A phenylalanine on a helix near the N terminus was the most distinctive residue of the site on GvpU, a gas vesicle accessory protein from an unclassified Pseudomonas. Its ring lay beside a hydrophobic patch running onto neighboring strands. All structures and binding outcomes here were computed, not measured.

Target sequence: MKDPFLATLVKTVHDHSLSFGITLITQGGVISGHLISTKEYFEDFSNSIANAWPGGPSEDVRSGFAAWSEFRKADDAGHDEFIHLKNARYVYGNQLVPNGKIGILWRGKLSEVTGFSLGACEVS

Starting sequence of the 94-residue minibinder: SEDEEPKDDLLEELEGFSPEQLEQMMEEMIDYLEQMKDEIENNPGLSRPKRRNYRNIARVFKIMFHYFRKYGGGAFDDLYDEGMELIEFILSNN

This is the structural model for those sequences.
């Protein structure tokens, strides 16, 4: 059973490409990050792969990943079932994992969130 | 392309909620906004990242209030007006 308020927040972010910091309590742990749209998640993932491509990204490589990202956007079942975070970190007592300057992309089932608070944990 | 349209996906999702559920969600959003306003007014040490996050949340809530009023009509005017006053305070507090 998913929280209808959180589901509406996720949908609004998806439809309007907004973002804000949020902390989620899940069966897998407490995760802190910035809520993003499904489209932004897969664009960030695709750009990471394209930018790491040996010799720099060709137009063909970039176009292929952009098309794949648009395919994932059009198949948007993800916003009904999944929640996507950027710069995400697991909260472990008083520690964040990862604890460096850059967090991770994170994707989880919306139905596995048992609680949330508005705001992300800050890294100093 | 004014489909903006079928950004009616949110309106269709709202059809799945009773008027009482929508009212409760608006009241919860107002409670969050009141807490944010209180912290802005009473905590001069509030960090820049937190202030930015409050503005971002307010932008999301603004959209939700617009859709809830659009779906629910005049019955939600008082809650909409209350929420928008709080949102405008938060968005103007740089």
């Amino acid at each position: 059973m998913k929280d209808p308020f959180l589901a509406t927040l996720v949908k609004t972010v998806h439809d309007h490409s907004l973002s804000f910091g949020i902390t989620l309590i899940t069966q897998g742990g407490v995760i802190s990050g910035h809520l993003i749209s499904t489209k932004e998640y897969f664009e960030d993932f695709s750009n990471s792969i394209a930018n790491a491509w040996p010799g720099g990204p060709s137009e063909d490589v970039r176009s292929g990943f952009a098309a794949w990202s648009e395919f994932r956007k059009a198949d948007d079942a993800g916003h009904d079932e999944f929640i996507h975070l950027k710069n995400a970190r697991y909260v472990y007592g008083n520690q964040l994992v990862p604890n460096g300057k850059i967090g991770i992309l994170w994707r989880g089932k919306l139905s596995e969130v048992t609680g949330f608070s508005l705001g992300a944990c800050e890294v100093s | 392309s004014e489909d903006e349209e079928p950004k009616d996906d949110l309106l269709e999702e709202l059809e799945g909620f009773s008027p009482e559920q929508l009212e409760q969600m608006m009241e919860e959003m107002i409670d969050y906004l009141e807490q944010m306003k209180d912290e802005i007014e009473n905590n001069p040490g509030l960090s820049r990242p937190k202030r930015r996050n409050y503005r971002n949340i307010a932008r999301v809530f603004k959209i939700m209030f617009h859709y809830f009023r659009k779906y629910g009509g005049g019955a939600f005017d008082d809650l909409y007006d209350e929420g928008m006053e709080l949102i405008e305070f938060i968005l103007s507090n740089n």

The binder's second helix gathered around that phenylalanine, the target's Phe5. Its third helix crossed the target's Thr12, Phe20 and Leu118, and its first lay beside the target's Lys11.

## Position 68

F68Y added a hydroxyl to the binder's Phe68, a third-helix residue packed against the target's Thr8. The candidate came out behind the starting design in the prediction. Tyrosine only grazed Thr8, and a salt bridge from the binder's Asp9 to the target's Lys11 disappeared. Weaker packing may have been the cost.

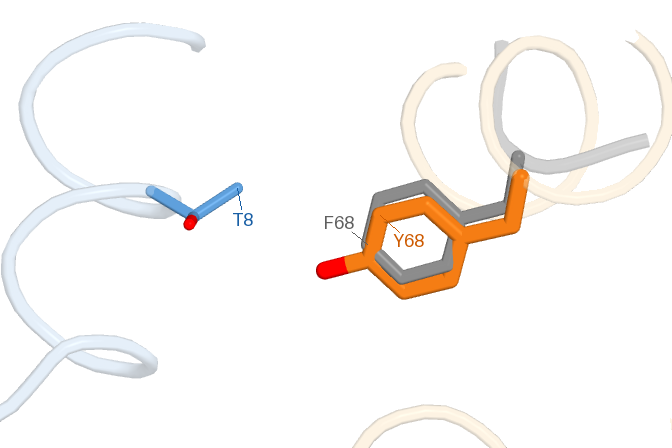
F68Y beside the target's Thr8, with the old side chain gray, the new one orange and target residues blue. These views use one predicted model apiece and draw its polar contacts as dashes; only those that persist from model to model count as bonds in the text.

## Positions 10 and 60

L10A+V60I shortened the binder's Leu10, which touched the target's Lys11, and enlarged its Val60, nestled among the target's Thr12, Leu18 and Phe20. Predicted affinity decreased sharply, and no reliable pose emerged. Lost packing or crowding could have been responsible.

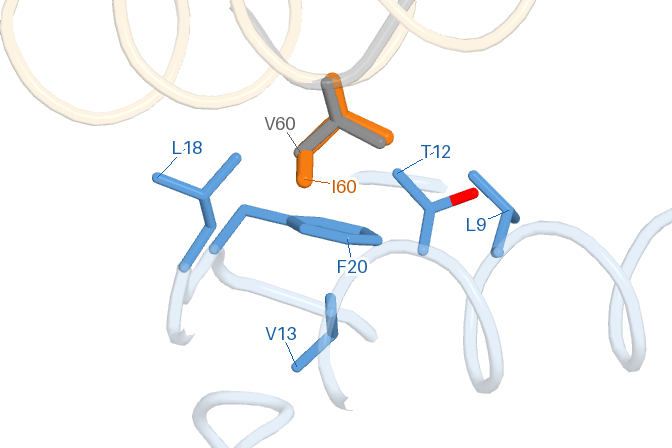
V60I among the target's Thr12, Leu18 and Phe20.

## Position 53

N53E replaced the third-helix asparagine that hydrogen-bonded to the backbone of the target's Gly21. This was a far poorer predicted binder, with an uncertain placement. Glutamate is longer, charged and unable to donate a hydrogen bond, so it probably could not pair with the strand as the amide had.

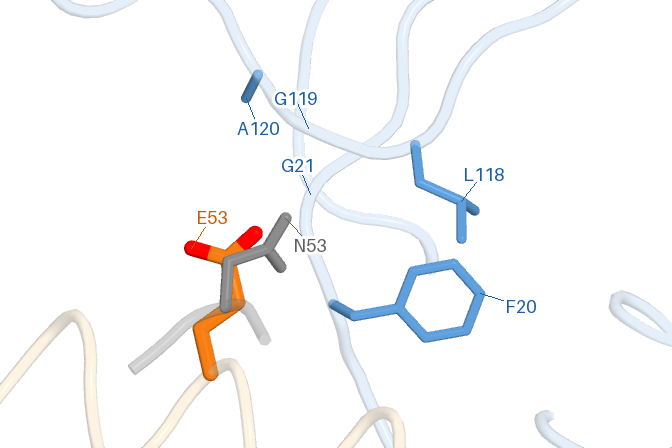
N53E near the target's Phe20, Gly21 and Gly119.

## Position 57

I57W put tryptophan where the binder's Ile57 packed against the target's Phe20 and Leu118. The change was predicted to destabilize the complex severely. No dependable pose was found, plausibly because the rigid double ring overfilled the space.

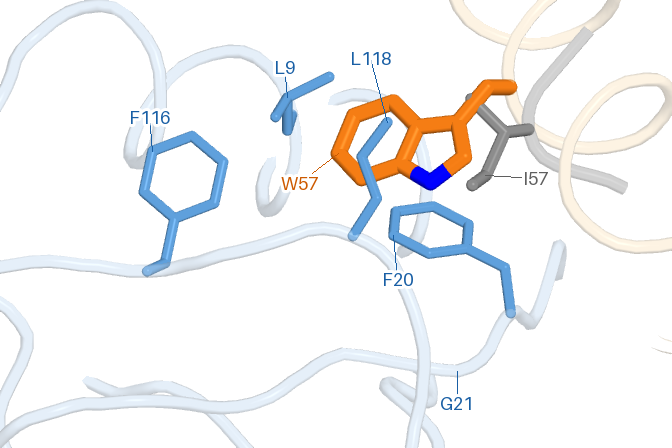
I57W near the target's Phe20, Phe116 and Leu118.

## Positions 9 and 60

D9S+V60T altered the binder's Asp9, which paired with the target's Lys11 but sat near the like-charged Asp15, and Val60, on the hydrophobic patch. Predicted affinity hardly moved, so the starting design was retained. Ser9 hydrogen-bonded to Asp15, perhaps offsetting the lost salt bridge. Thr60 kept all of valine's partners, presumably because the two share a size and branched shape.

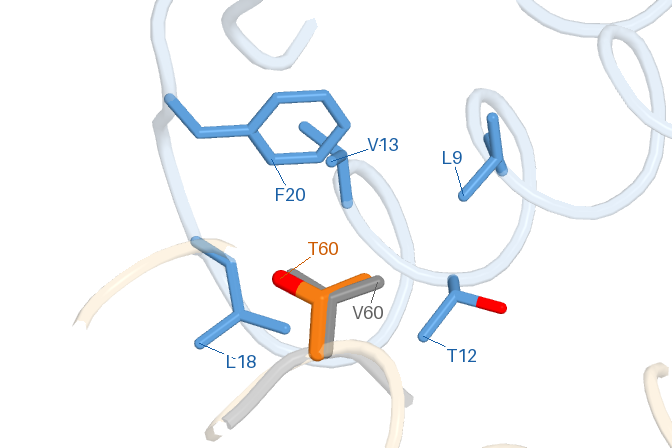
V60T among the target's Thr12, Leu18 and Phe20.

## Positions 47 and 56

S47R+N56W changed the binder's Ser47, a loop residue hydrogen-bonded to the target's Glu122, and Asn56, which rested on the target's Phe20. The candidate fell far behind in the prediction. Yet Arg47 formed a salt bridge with Glu122, and Trp56 still lay against Phe20. These favorable-looking contacts did not explain the loss.

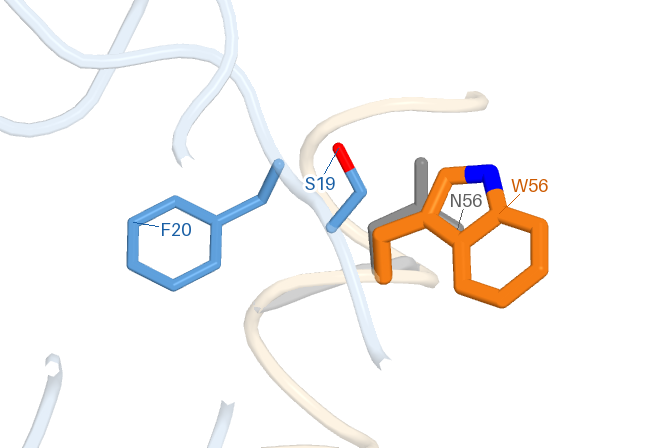
N56W beside the target's Ser19 and Phe20.

## Positions 28 and 60

E28L+V60L placed leucines at the binder's Glu28, against the target's Phe5, and at Val60, against its Thr12, Leu18 and Phe20. The result was a much poorer predicted binder that could not be placed with confidence. As with isoleucine, a larger residue at 60 may have fitted badly, though neither was tested alone.

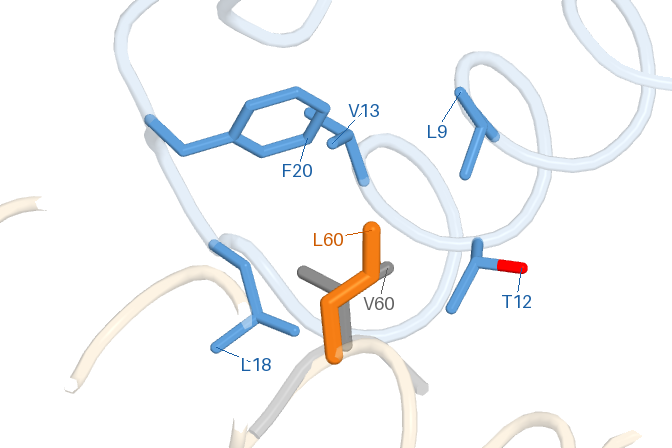
V60L among the target's Thr12, Leu18 and Phe20.

## Positions 10 and 60 again

L10E+V60S made two hydrophobic binder residues polar: Leu10, next to the target's Lys11, and Val60, over its Leu18 and Phe20. Predicted affinity dropped steeply, leaving the binding mode unresolved. Serine lacks the methyl group that threonine offered the patch, and Glu10 might have been repelled by the target's Asp15.

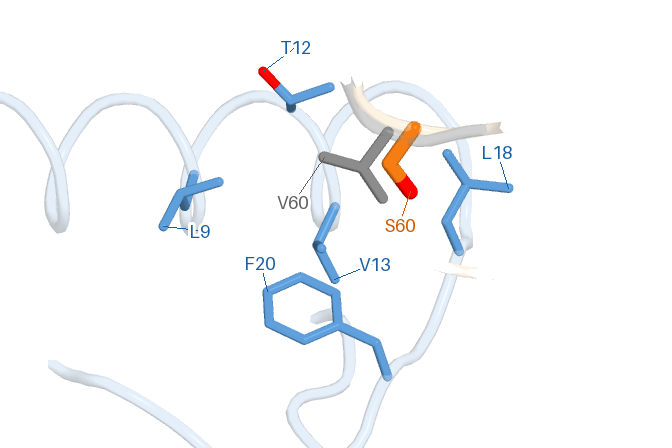
V60S overlaid on the earlier design's pose, near the target's Thr12, Leu18 and Phe20.

## Position 17

F17Y added a hydroxyl to the binder's Phe17, a loop residue lying against the target's Pro4. The candidate came out ahead in the prediction and became the best design so far.

Tyr17 kept the ring-on-proline contact. Elsewhere, the binder's Glu13 gained a salt bridge to the target's Lys2, while Asp9 lost its own to Lys11. The hydroxyl found no evident partner, so the benefit may have come from a small repositioning.

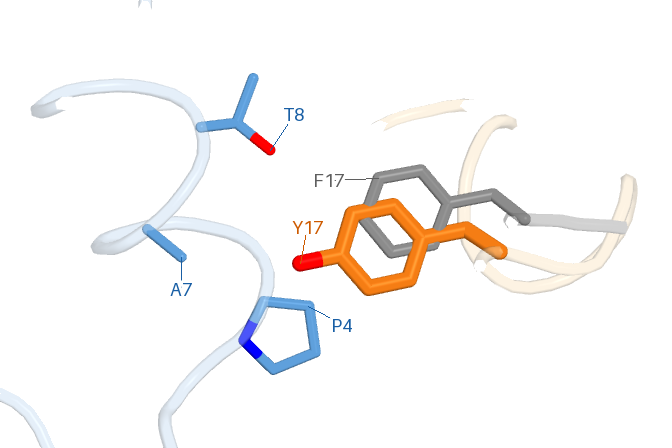
F17Y near the target's Pro4, Ala7 and Thr8.

## Positions 10 and 28

L10Y+E28R was built on the Tyr17 design, in which the binder's Leu10 made a backbone hydrogen bond with the target's Asp15 and Glu28 touched the target's Phe5. The pair was predicted to stabilize the complex, and both changes were carried forward.

Tyr10 packed against the target's Lys11 and Thr12 and hydrogen-bonded to Thr12. Arg28 stayed on Phe5 and added a salt bridge to the target's Asp3, although the Glu13 bridge to Lys2 was lost. Each new side chain combined a packing surface with a polar tip, so either could have helped.

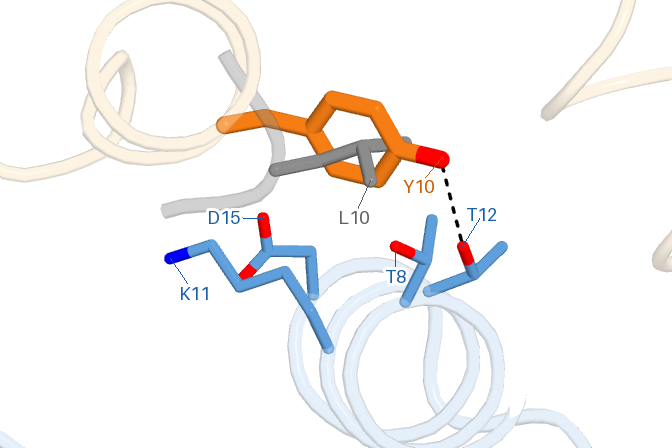
L10Y near the target's Lys11, Thr12 and Asp15.

## Positions 13 and 28

E13V+R28E changed the binder's Glu13, now resting on the target's Lys11, and reversed the charge of Arg28, which touched the target's Asp3 and Phe5. The prediction was about level with the best design so far, which stayed in place.

Val13 and Glu28 preserved the packing. The Asp3 bridge vanished, while the binder's Asp9 paired with Lys11 again. Barring compensation, this suggested that Tyr10 had supplied more of the earlier gain than Arg28.

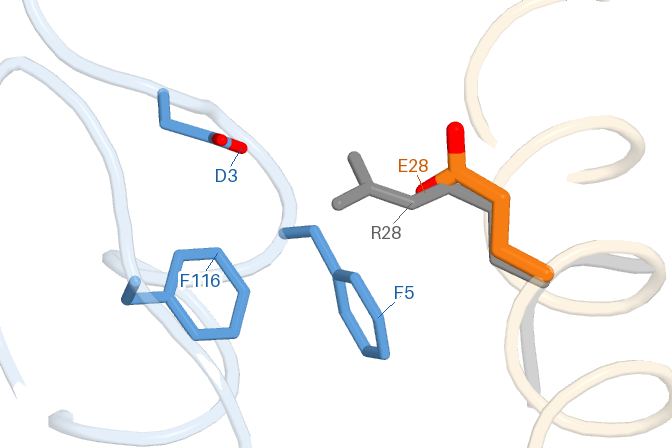
R28E near the target's Asp3, Phe5 and Phe116.

## Positions 2 and 13

E2L+E13V replaced the binder's Glu2, which had no lasting target contact, and Glu13, against the target's Lys11. Predicted affinity was essentially unchanged, and neither change was kept. Leu2 found no partner, and Val13 again touched Lys11. That contact apparently did not require a negative charge, though the returning Asp9 salt bridge may have compensated.

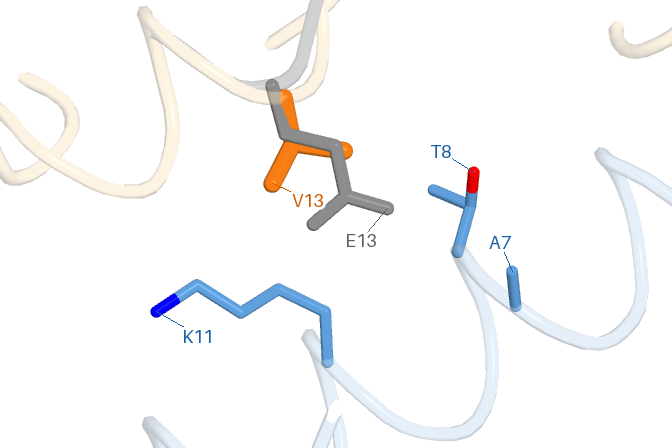
E13V near the target's Ala7, Thr8 and Lys11.

## Position 5

E5R reversed the charge of Glu5 in the binder's N-terminal loop, which had no steady hold on the target. The candidate was about as good a predicted binder as the best design so far and was not adopted. Arginine made no steady contact either, so the charge probably had little to act on.

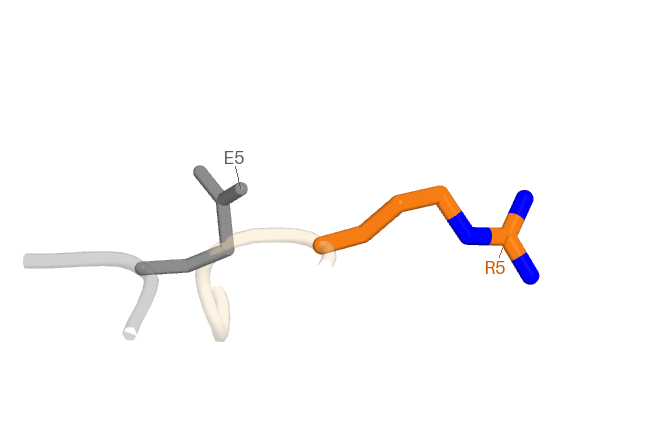
E5R with the old binder overlaid on the new pose, and no target residue close enough to draw.

## Positions 10 and 63

Y10A+I63V trimmed the binder's Tyr10, which engaged the target's Lys11 and Thr12, and Ile63, which lay against the target's Thr12 and His16. Predicted affinity decreased. Val63 kept both partners, whereas Ala10 merely brushed Lys11 and Asp15. Losing the ring and its hydrogen bond seemed the likelier cause, though the smaller valine could have contributed.

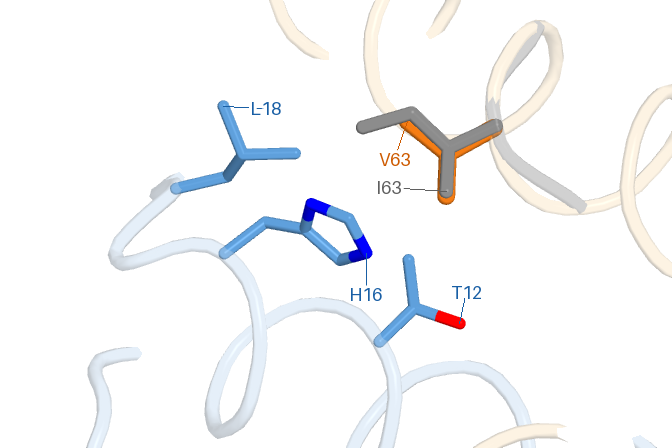
I63V near the target's Thr12, His16 and Leu18.

## Positions 29 and 64

M29L+M64R replaced two binder methionines: Met29 on the target's Phe5, and Met64 spanning its Phe5, Thr8, Leu9 and Thr12. Together they were predicted to destabilize the complex greatly.

Leu29 still touched Phe5. Arg64 hydrogen-bonded to Thr12 but no longer reached Phe5 or Leu9. The binder's Met25 also lost contact with the target's Pro4 and Phe5, and Tyr10 lost its hydrogen bond. Placing a charge in this hydrophobic core probably disturbed the surrounding fit.

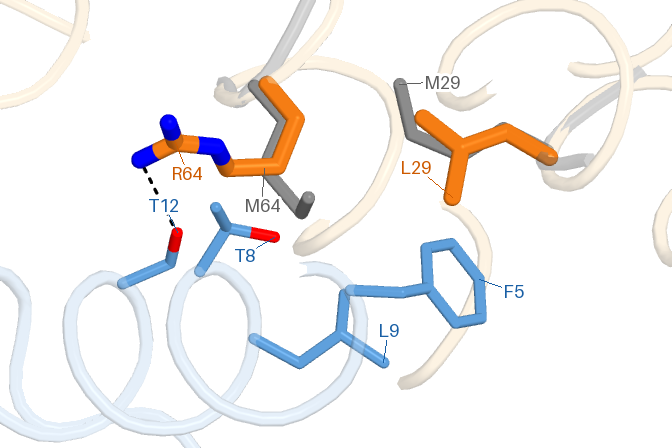
M64R+M29L around the target's Phe5, Thr8, Leu9 and Thr12.

## Positions 7 and 10

K7Y+Y10R changed the binder's Lys7, by now without a stable target contact, and Tyr10, on the target's Lys11 and Thr12. The prediction put this candidate behind the best design so far. Tyr7 engaged nothing consistently, and Arg10 touched only Lys11. As with alanine, giving up Thr12 was a plausible cost.

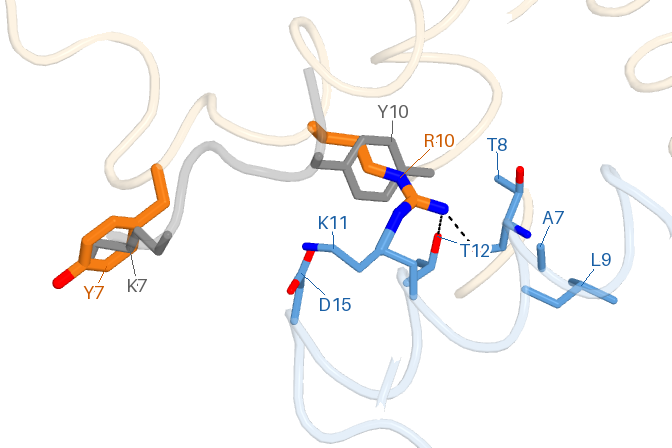
Y10R+K7Y near the target's Lys11, Thr12 and Asp15.

## What the predictions favored

The best design overall carried L10Y+F17Y+E28R. It was a far better predicted binder than the start, with a confidently modelled interface.

Final sequence: SEDEEPKDDYLEELEGYSPEQLEQMMERMIDYLEQMKDEIENNPGLSRPKRRNYRNIARVFKIMFHYFRKYGGGAFDDLYDEGMELIEFILSNN

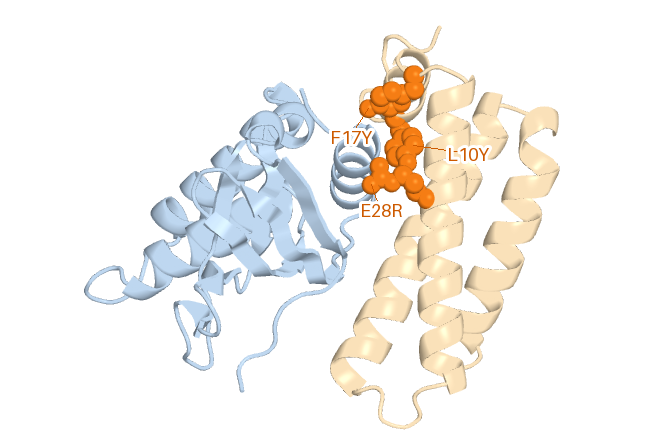
The final complex, with the target pale blue, the binder pale orange and side chains differing from the start as orange spheres.

The predictions favored a largely hydrophobic core. The binder's Met25, Met29, Tyr32, Phe61 and Met64 surrounded the target's Phe5, while Ile57 and Val60 covered the patch around its Phe20. Position 60 appeared to need valine's size and shape, with threonine tolerated, and position 53 preferred asparagine to glutamate against the target's Gly21 backbone.

At the rim, the predictions favored tyrosine at binder position 10, reaching the target's Thr12, tyrosine at 17 on its Pro4, and phenylalanine at 68 on its Thr8. Position 28 accepted either charge, and changes at 2, 5 and 13 mattered little.

They disfavored tryptophan at 57, glutamate at 53 and tyrosine at 68. With less certainty, since these came in pairs, they also argued against arginine at 64, resizing position 60, replacing Tyr10, and combining Arg47 with Trp56. An added salt bridge was no guarantee of higher predicted affinity.